A tryptophan on one of the target's helices is the landmark of this site, with leucines, isoleucines and a proline nearby and charged residues in the adjoining loops. The target is a NUDIX domain-containing protein from Providencia, and the sequence shown may be one domain of it.

Target sequence: MINYVTGFMYSPDATQVVLIKKRQPEWQKGKFNGVGGKIHQGETPEEAMRREFLEETGVMTAVSDWRCFLILTNPDKYRIYMFSTYSEQFTQVKTVEKEEVSVHHTASLPKNKIANLAWLIPLSQDQKIILDTPLTIDCR

The binder is a 65-residue minibinder that meets the target with two helices and nearby loops.

Starting design: MTKGLFMAMKESIKNIQKVKRKAREGEATQEELEQAKFNLKVLKGFAQYARSKGWSLSKLDFRDV

In silico complex, binder last:
């Protein structure tokens, strides 16, 4: 089983989101997604989220900045923790590694994106649902 | 649940139907079909959660996906 994180940093007014143009895995190549990656042995999901965000964007966050809103699981295959945060640090992100980091308007997401972003982003920003998060969904 | 989220989910269901139709016609890659099936499982899981909370989902229609 492989554990992953994916995170969305929003502007404080919720109108902009940091996305990354993926190069790996092949099925994501050329498509925008949230910043994320594999959780290392001995890391919490929140520690992995902070590490991945720093590695890809150059921005150091606190582990407590990240709110888990959704967990997707397929036992024996994967577990994906999805995070959101609202921070003025979104203005400071840059492309550190080979995958391009950029800021997008939440009302006009790029056409070439992982299809789920269209509803995951509104889900993560829903003020009523966030009171009951994280939701855990079994994807078997 | 906000109207914006509900509409985004309805649109996602429509897109899944389109991919499945294209796959039957040989016009979708296996990867596209597998992603659509995954997205559908996630949406159905959320719909079940929303029902448990008493939220209206009468407009979310999964019958043809």
């Amino acid at each position: 089983m492989i554990n992953y994180v994916t995170g969305f940093m929003y502007s404080p007014d919720a109108t902009q989101v940091v996305l990354i143009k993926k190069r790996q895995p092949e099925w994501q190549k050329g498509k925008f997604n949230g910043v994320g990656g594999k959780i290392h042995q001995g890391e919490t999901p929140e520690e992995a989220m902070r590490r991945e965000f720093l590695e890809e964007t150059g921005v150091m966050t606190a582990v407590s900045d990240w709110r888990c809103f959704l967990i997707l699981t397929n036992p024996d295959k994967y577990r994906i923790y999805m995070f959101s945060t609202y921070s003025e640090q979104f203005t400071q992100v840059k492309t550190v590694e080979k995958e391009e980091v950029s800021v997008h308007h939440t009302a006009s997401l790029p056409k070439n994106k992982i299809a789920n972003l269209a509803w995951l982003i509104p889900l993560s920003q829903d003020q009523k649902i966030i009171l009951d998060t994280p939701l855990t969904i079994d994807c078997r | 649940m906000t109207k914006g989220l509900f509409m985004a989910m309805k649109e996602s269901i429509k897109n899944i139907q389109k991919v499945k139709r294209k796959a039957r016609e040989g016009e979708a890659t296996q990867e596209e079909l597998e992603q659509a099936k995954f997205n559908l499982k996630v949406l159905k899981g959320f719909a079940q959660y929303a029902r448990s909370k008493g939220w209206s989902l009468s407009k979310l229609d999964f019958r043809d996906v």

All structures and outcomes here are computed, with binding judged from predicted complexes rather than measured. Each step edits the incumbent, meaning the best design so far, and is compared with it. Edited residues always belong to the binder.

## Step 1: Met9 to Phe

The edit Met9 to Phe is computed to be negative for binding. In the first helix, Met9 only grazes the target's Trp119. Phe rests against that ring, and the binder's Ala8 gains contact with the target's Pro122. These added contacts do not explain the loss, a reminder that more contact need not mean a better design. The starting design remains the incumbent.

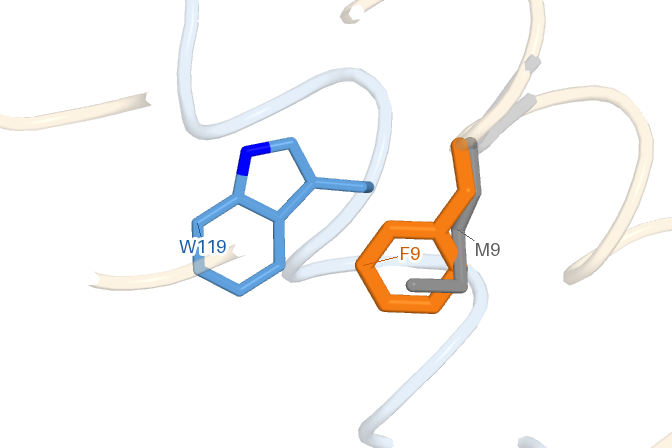
Met9 to Phe beside the target's Trp119, with the old side chain gray, the new one orange and target residues blue. In every panel, a dashed line is a polar contact in that particular model; some don't hold up in repeat predictions, and the text doesn't count them.

## Step 2: Leu43 to Phe

In the Leu43 to Phe variant, predicted recognition of the target is poorer. Either side chain reaches the target's Trp119 from the second helix. The binder's Ala8 gains the target's Pro122, but its Phe46 loses the target's Leu123, so the bulkier ring may disturb neighbouring packing. Leu43 stays.

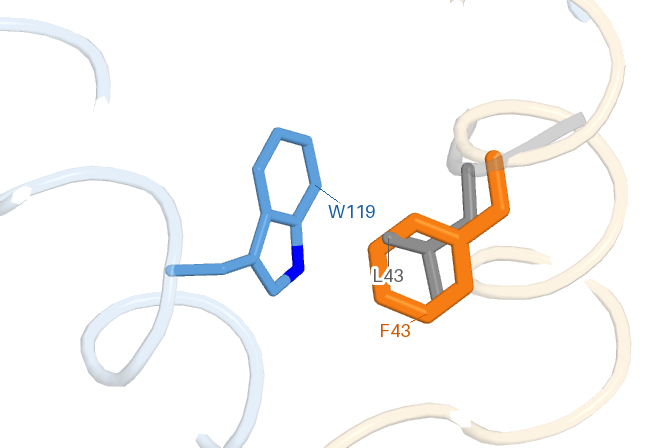
Leu43 to Phe, with the target's Trp119.

## Step 3: Phe46 to Tyr

With Phe46 to Tyr, the binder is predicted to underperform the incumbent. At this second-helix position, both rings lie against the target's Leu123, Ile129 and Leu135. Tyr adds a hydroxyl, which is plausibly costly to strip of water among such nonpolar neighbours. Phe46 stays.

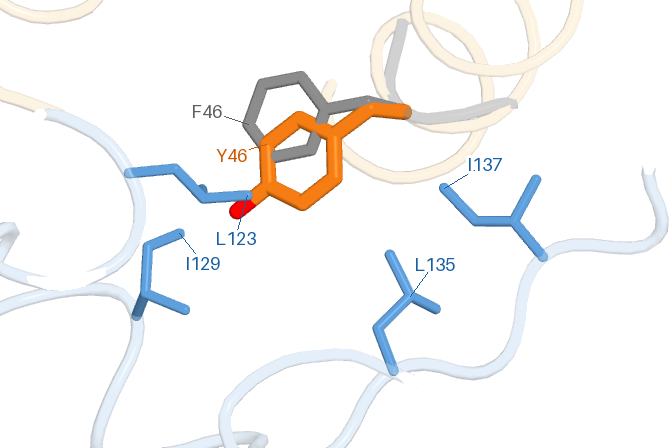
Phe46 to Tyr among the target's Leu123, Ile129, Leu135 and Ile137.

## Step 4: Thr2 to His and Val42 to Tyr

With Thr2 to His and Val42 to Tyr in place, the target is expected to be engaged worse than by the incumbent. In the opening loop, Thr2 hydrogen-bonds to the target's Asp126 through backbone and side chain, whereas His only touches it. In the second helix, Tyr42 keeps valine's contacts with the target's Leu72 and Trp119 and extends to Asn116 and Cys139. The binder's Phe38 loses Cys139, which suggests crowding, but the effects of the edits cannot be separated. Neither is kept.

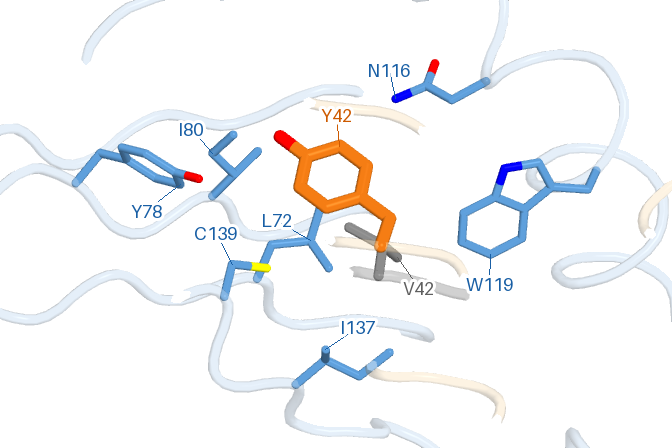
Val42 to Tyr, with target residues including Leu72, Asn116, Trp119 and Cys139.

## Step 5: Leu5 to Phe and Phe38 to Gln

Predicted binding with Leu5 to Phe and Phe38 to Gln worsens sharply. In the first helix, Phe5 keeps the target's Pro122 and Leu123 and trades Asp126 for Trp119 and Ile129. In the second, Phe38 covers the target's Leu72, Tyr78 and Cys139, while Gln merely brushes Tyr78. Losing that hydrophobic cover is a likely cause, though Phe5 may contribute. Both edits are dropped.

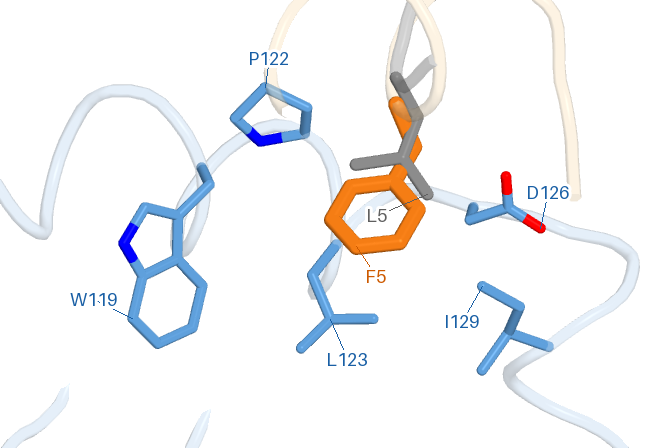
Leu5 to Phe, with the target's Trp119, Pro122, Leu123, Asp126 and Ile129.

## Step 6: Thr2 to Asn

Against the incumbent, Thr2 to Asn is computed to be about flat for binding. Asn keeps the backbone hydrogen bond to the target's Asp126 but gives up threonine's side-chain bond and packing. Meanwhile the binder's Leu5 and Met9 settle against the target's Trp119. Either the threonine side chain matters little or these gains offset its loss. Thr2 stays.

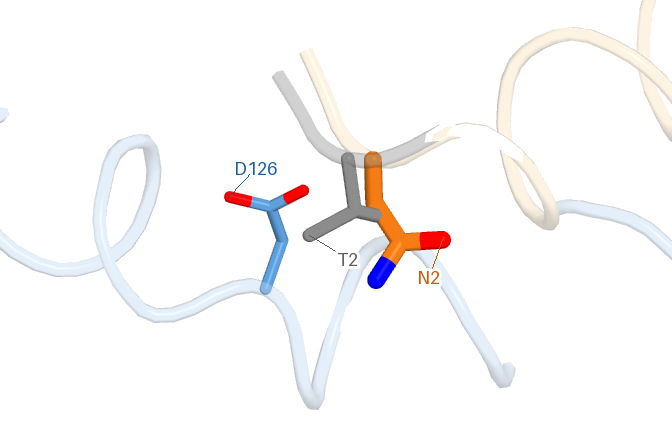
Thr2 to Asn beside the target's Asp126.

## Step 7: Lys41 to Trp and Tyr49 to Phe

In the variant with Lys41 to Trp and Tyr49 to Phe, modelled recognition is far poorer. Both edits lie in the second helix. Lys41 hydrogen-bonds to the backbone of the target's Cys139 and Arg140; Trp touches both but bonds only to Cys139. Phe49 keeps the target's Leu135 but, lacking a hydroxyl, loses the bond and contact with Asp132. The lost polar interactions may explain the drop, in unknown shares. Neither edit is kept.

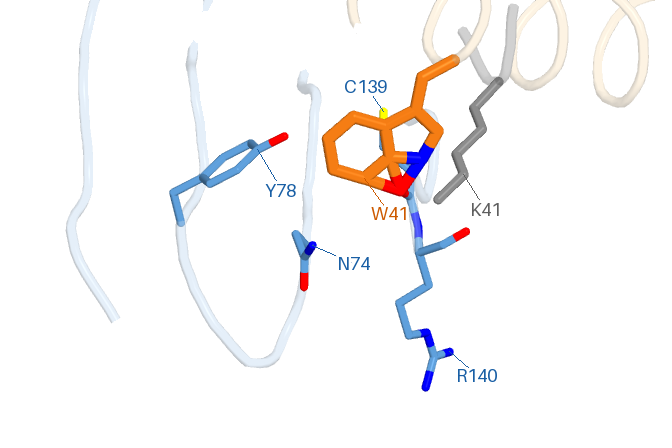
Lys41 to Trp, with the target's Asn74, Tyr78, Cys139 and Arg140.

## Step 8: Gly4 to Arg and Ser12 to Thr

Given Gly4 to Arg and Ser12 to Thr, the binder is predicted to outperform the incumbent. Gly4 has no lasting contact, whereas Arg lies along the target's Pro122 and hydrogen-bonds to Gln125. Thr12, a methyl group larger than Ser, turns a glancing touch on the target's Trp119 into packing. Replacing glycine may also steady the first helix, where both edits sit. Neither can be credited alone, and both enter the new incumbent.

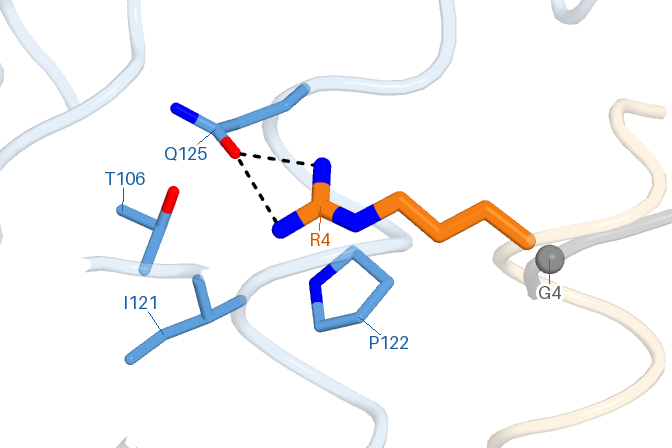
Gly4 to Arg, with the target's Thr106, Ile121, Pro122 and Gln125.

## Step 9: Val42 to Ala

With Val42 to Ala in place, the target is predicted to be engaged better than by the incumbent. Ala still reaches the target's Leu72 and Trp119, while the binder's Met9 loses Trp119, so the contacts offer no clear reason. A small side chain may let the second helix sit more comfortably, which would also fit the setback in the variant carrying Tyr42. Ala42 is carried forward.

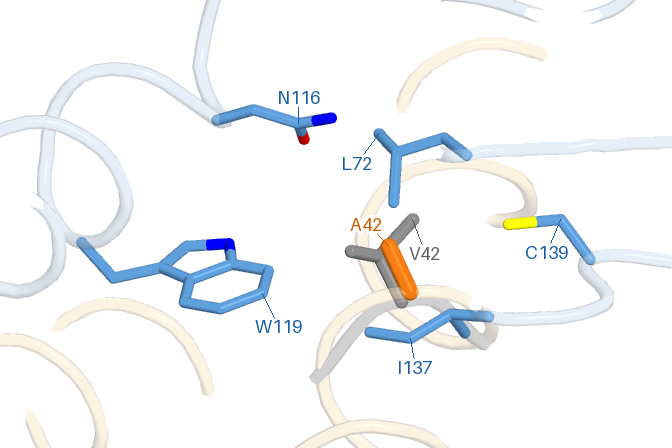
Val42 to Ala, with the target's Leu72, Asn116, Trp119, Ile137 and Cys139.

## Step 10: Phe38 to Glu and Phe46 to Asp

Modelled binding with Phe38 to Glu and Phe46 to Asp worsens greatly, and the binder cannot be placed reliably on the target. In the incumbent, Phe38 meets the target's Tyr78, Asn116 and Cys139, and Phe46 meets its Trp119, Leu123 and Leu135. The new contacts are unknown, but carboxylates presumably suit these largely nonpolar surfaces badly. Both edits are dropped.

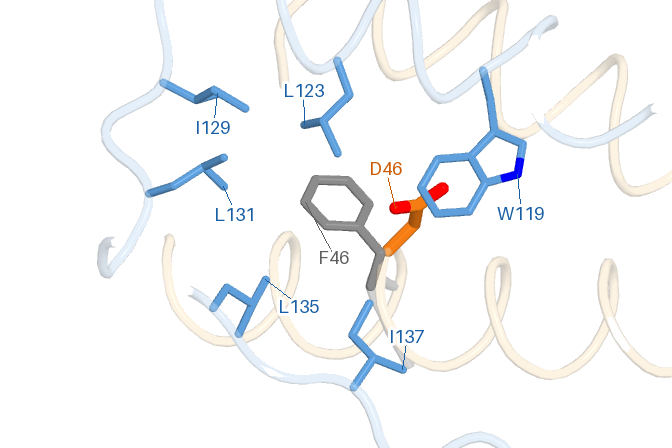
Phe46 to Asp, laid onto the earlier design's pose, with target residues including Trp119, Leu123, Ile129 and Leu135.

## Step 11: Gln30 to Lys and Asn39 to Phe

Together, Gln30 to Lys and Asn39 to Phe are computed to be negative for binding. Both sit in the second helix, where position 30 makes no lasting contact in either form. In the incumbent, Asn39 hydrogen-bonds to the target's Asn116 and Trp119. Phe spreads over the target's Trp27, Ile114, Ala115 and Asn116 without those bonds, and the binder's Ala42 loses Trp119. Position 39 is thus the likelier cause, and neither edit is kept.

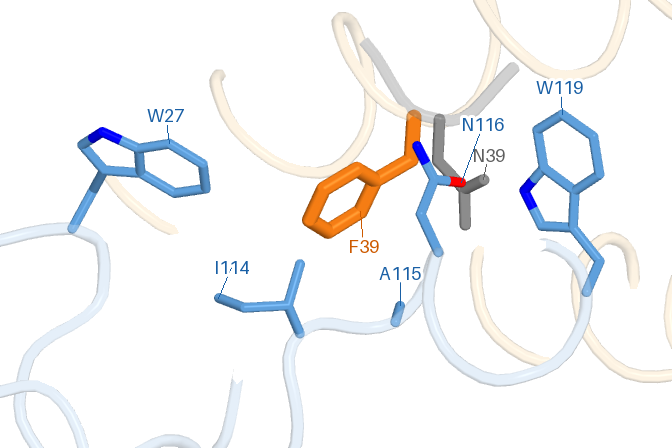
Asn39 to Phe, with the target's Trp27, Ile114, Ala115, Asn116 and Trp119.

## Step 12: Arg51 to Lys

In the Arg51 to Lys variant, predicted recognition is essentially intact. This second-helix position keeps its positive charge and has no stable target contact before or after, so little change is to be expected. Arg51 stays.

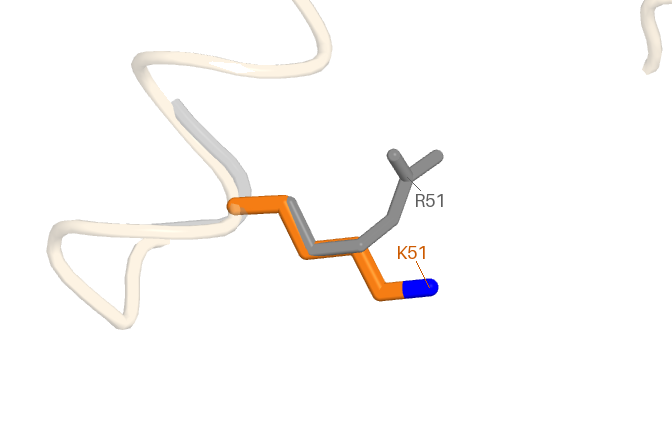
Arg51 to Lys, with no target residue near enough to be drawn.

## Step 13: Trp55 to Phe and Ser56 to Asp

Carrying Trp55 to Phe and Ser56 to Asp, the binder is predicted to outperform the incumbent. In the loop after the second helix, Phe55 rests on the target's Ile129 as Trp does, and neither Ser56 nor Asp56 has a lasting contact. The binder's Phe46 shifts from the target's Leu135 to Ile129, and its Tyr49 releases the target's Asp132. The smaller ring may permit repacking, or Asp may influence the loop; the contacts do not settle it. Both edits are carried forward.

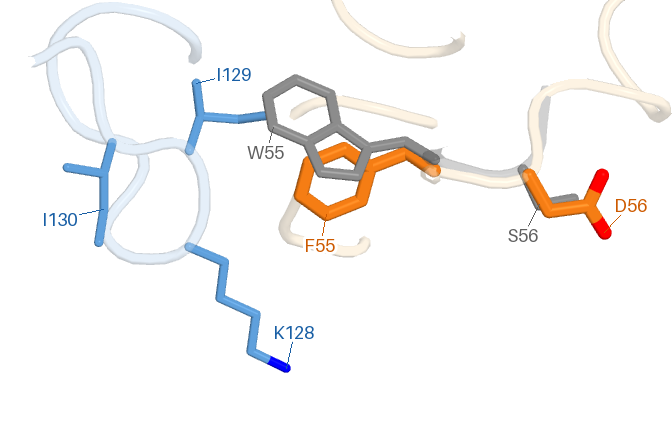
Trp55 to Phe and Ser56 to Asp, with the target's Lys128, Ile129 and Ile130.

## Step 14: Glu31 to Asp and Gln35 to Ile

With Glu31 to Asp and Gln35 to Ile in place, the target is expected to be engaged about as well as by the incumbent. Both second-helix positions lean on the target's Trp27 before and after. That contact seems to tolerate a shorter acid paired with a nonpolar neighbour. The incumbent is unchanged.

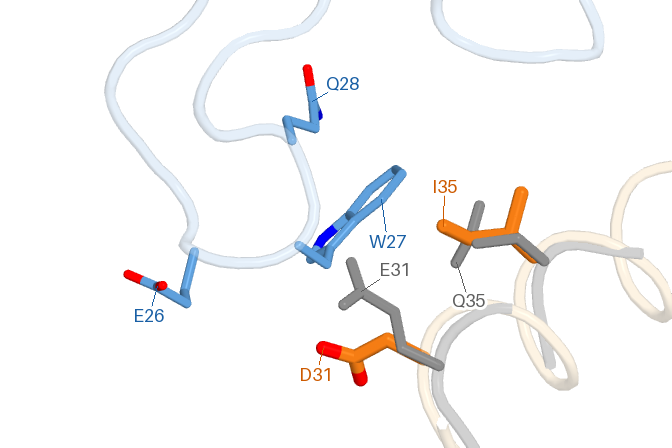
Gln35 to Ile and Glu31 to Asp, with the target's Glu26, Trp27 and Gln28.

## Step 15: Asn39 to Tyr

Predicted binding with Asn39 to Tyr worsens sharply. Tyr lies against the target's Ile114, Ala115 and Asn116, but the hydrogen bonds to Asn116 and Trp119 vanish, and the binder's Ala42 again loses Trp119. This single edit isolates position 39 and suggests that a compact, hydrogen-bonding amide fits where an aromatic ring does not. Asn39 stays.

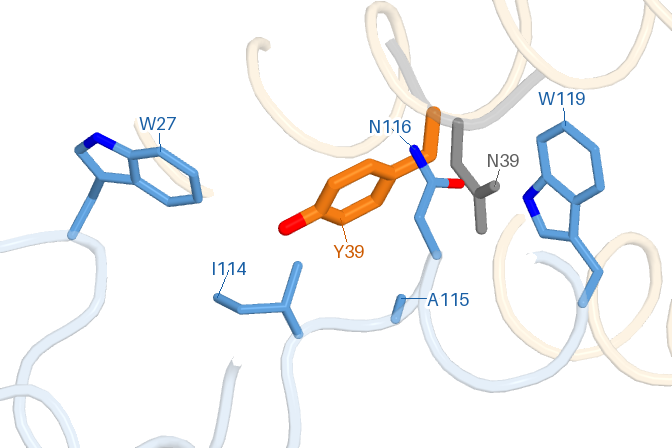
Asn39 to Tyr, with the target's Trp27, Ile114, Ala115, Asn116 and Trp119.

## Step 16: Asn39 to Tyr and Ala42 to Gly

The pairing of Asn39 to Tyr and Ala42 to Gly is computed to be strongly negative for binding. Tyr39 now touches the target's Trp27, Ile114 and Asn116, still without asparagine's hydrogen bonds. Gly42 only skims the target's Leu72 and Trp119, on which Ala rests. Glycine does not rescue Tyr39, and its own cost is unclear because Tyr39 alone brings a large drop. Neither edit is kept.

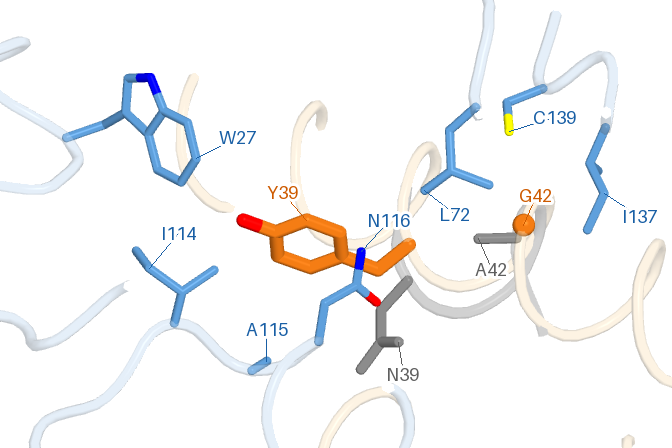
Asn39 to Tyr and Ala42 to Gly, with target residues including Trp27, Leu72, Ile114 and Asn116.

## Step 17: Glu31 to Gln and Gln35 to Leu

In the variant with Glu31 to Gln and Gln35 to Leu, modelled recognition is about the same. Both positions remain against the target's Trp27, although one loses its charge and the other its amide. As in step 14, this contact appears undemanding about chemistry. The incumbent stands.

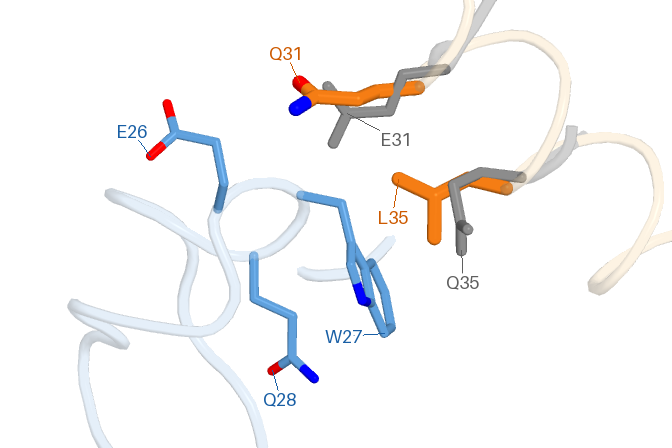
Glu31 to Gln and Gln35 to Leu, with the target's Glu26, Trp27 and Gln28.

## What the target wants

The best design overall is the one from step 13, predicted to bind far better than the start. It carries Gly4 to Arg, Ser12 to Thr, Val42 to Ala, Trp55 to Phe and Ser56 to Asp.

Final design: MTKRLFMAMKETIKNIQKVKRKAREGEATQEELEQAKFNLKALKGFAQYARSKGFDLSKLDFRDV

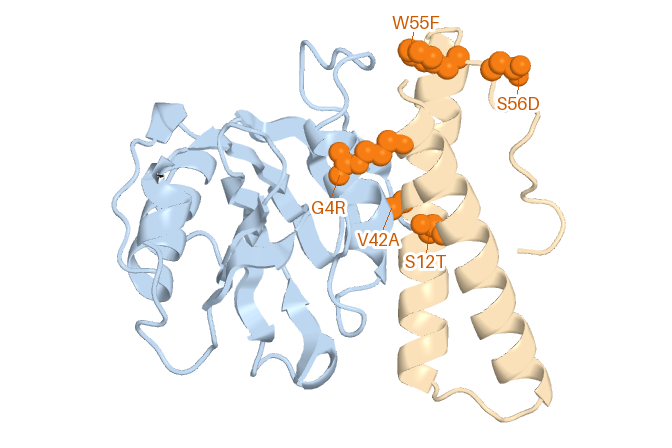
The final complex, with the target pale blue, the binder pale orange and the side chains that differ from the start as orange spheres.

The predictions favor a closely fitted nonpolar face. The binder's Ala8, Thr12, Ala42, Leu43 and Phe46 gather around the target's Trp119, with Leu5 on the target's Pro122 and Leu123. Ala is preferred to Val at position 42 and Phe to Tyr at 46, while Phe38 appears worth keeping over the target's Leu72, Tyr78 and Cys139.

Among polar contacts, the clearest preference is for Asn at binder position 39, bonded to the target's Asn116 and Trp119. The binder's Arg4 with Thr12, Phe55 with Asp56, and Lys41 with Tyr49 are favored, though the evidence covers them only as pairs. Positions 31, 35 and 51 tolerate the alternatives tried, and position 2 accepts Asn.

The predictions argue against aromatic rings at binder positions 9, 39 and 43, and less certainly at 42. They also discourage replacing the phenylalanines at 38 and 46 with polar or charged side chains. Around the target's Trp119, they favor modest size and preserved hydrogen bonds over added bulk.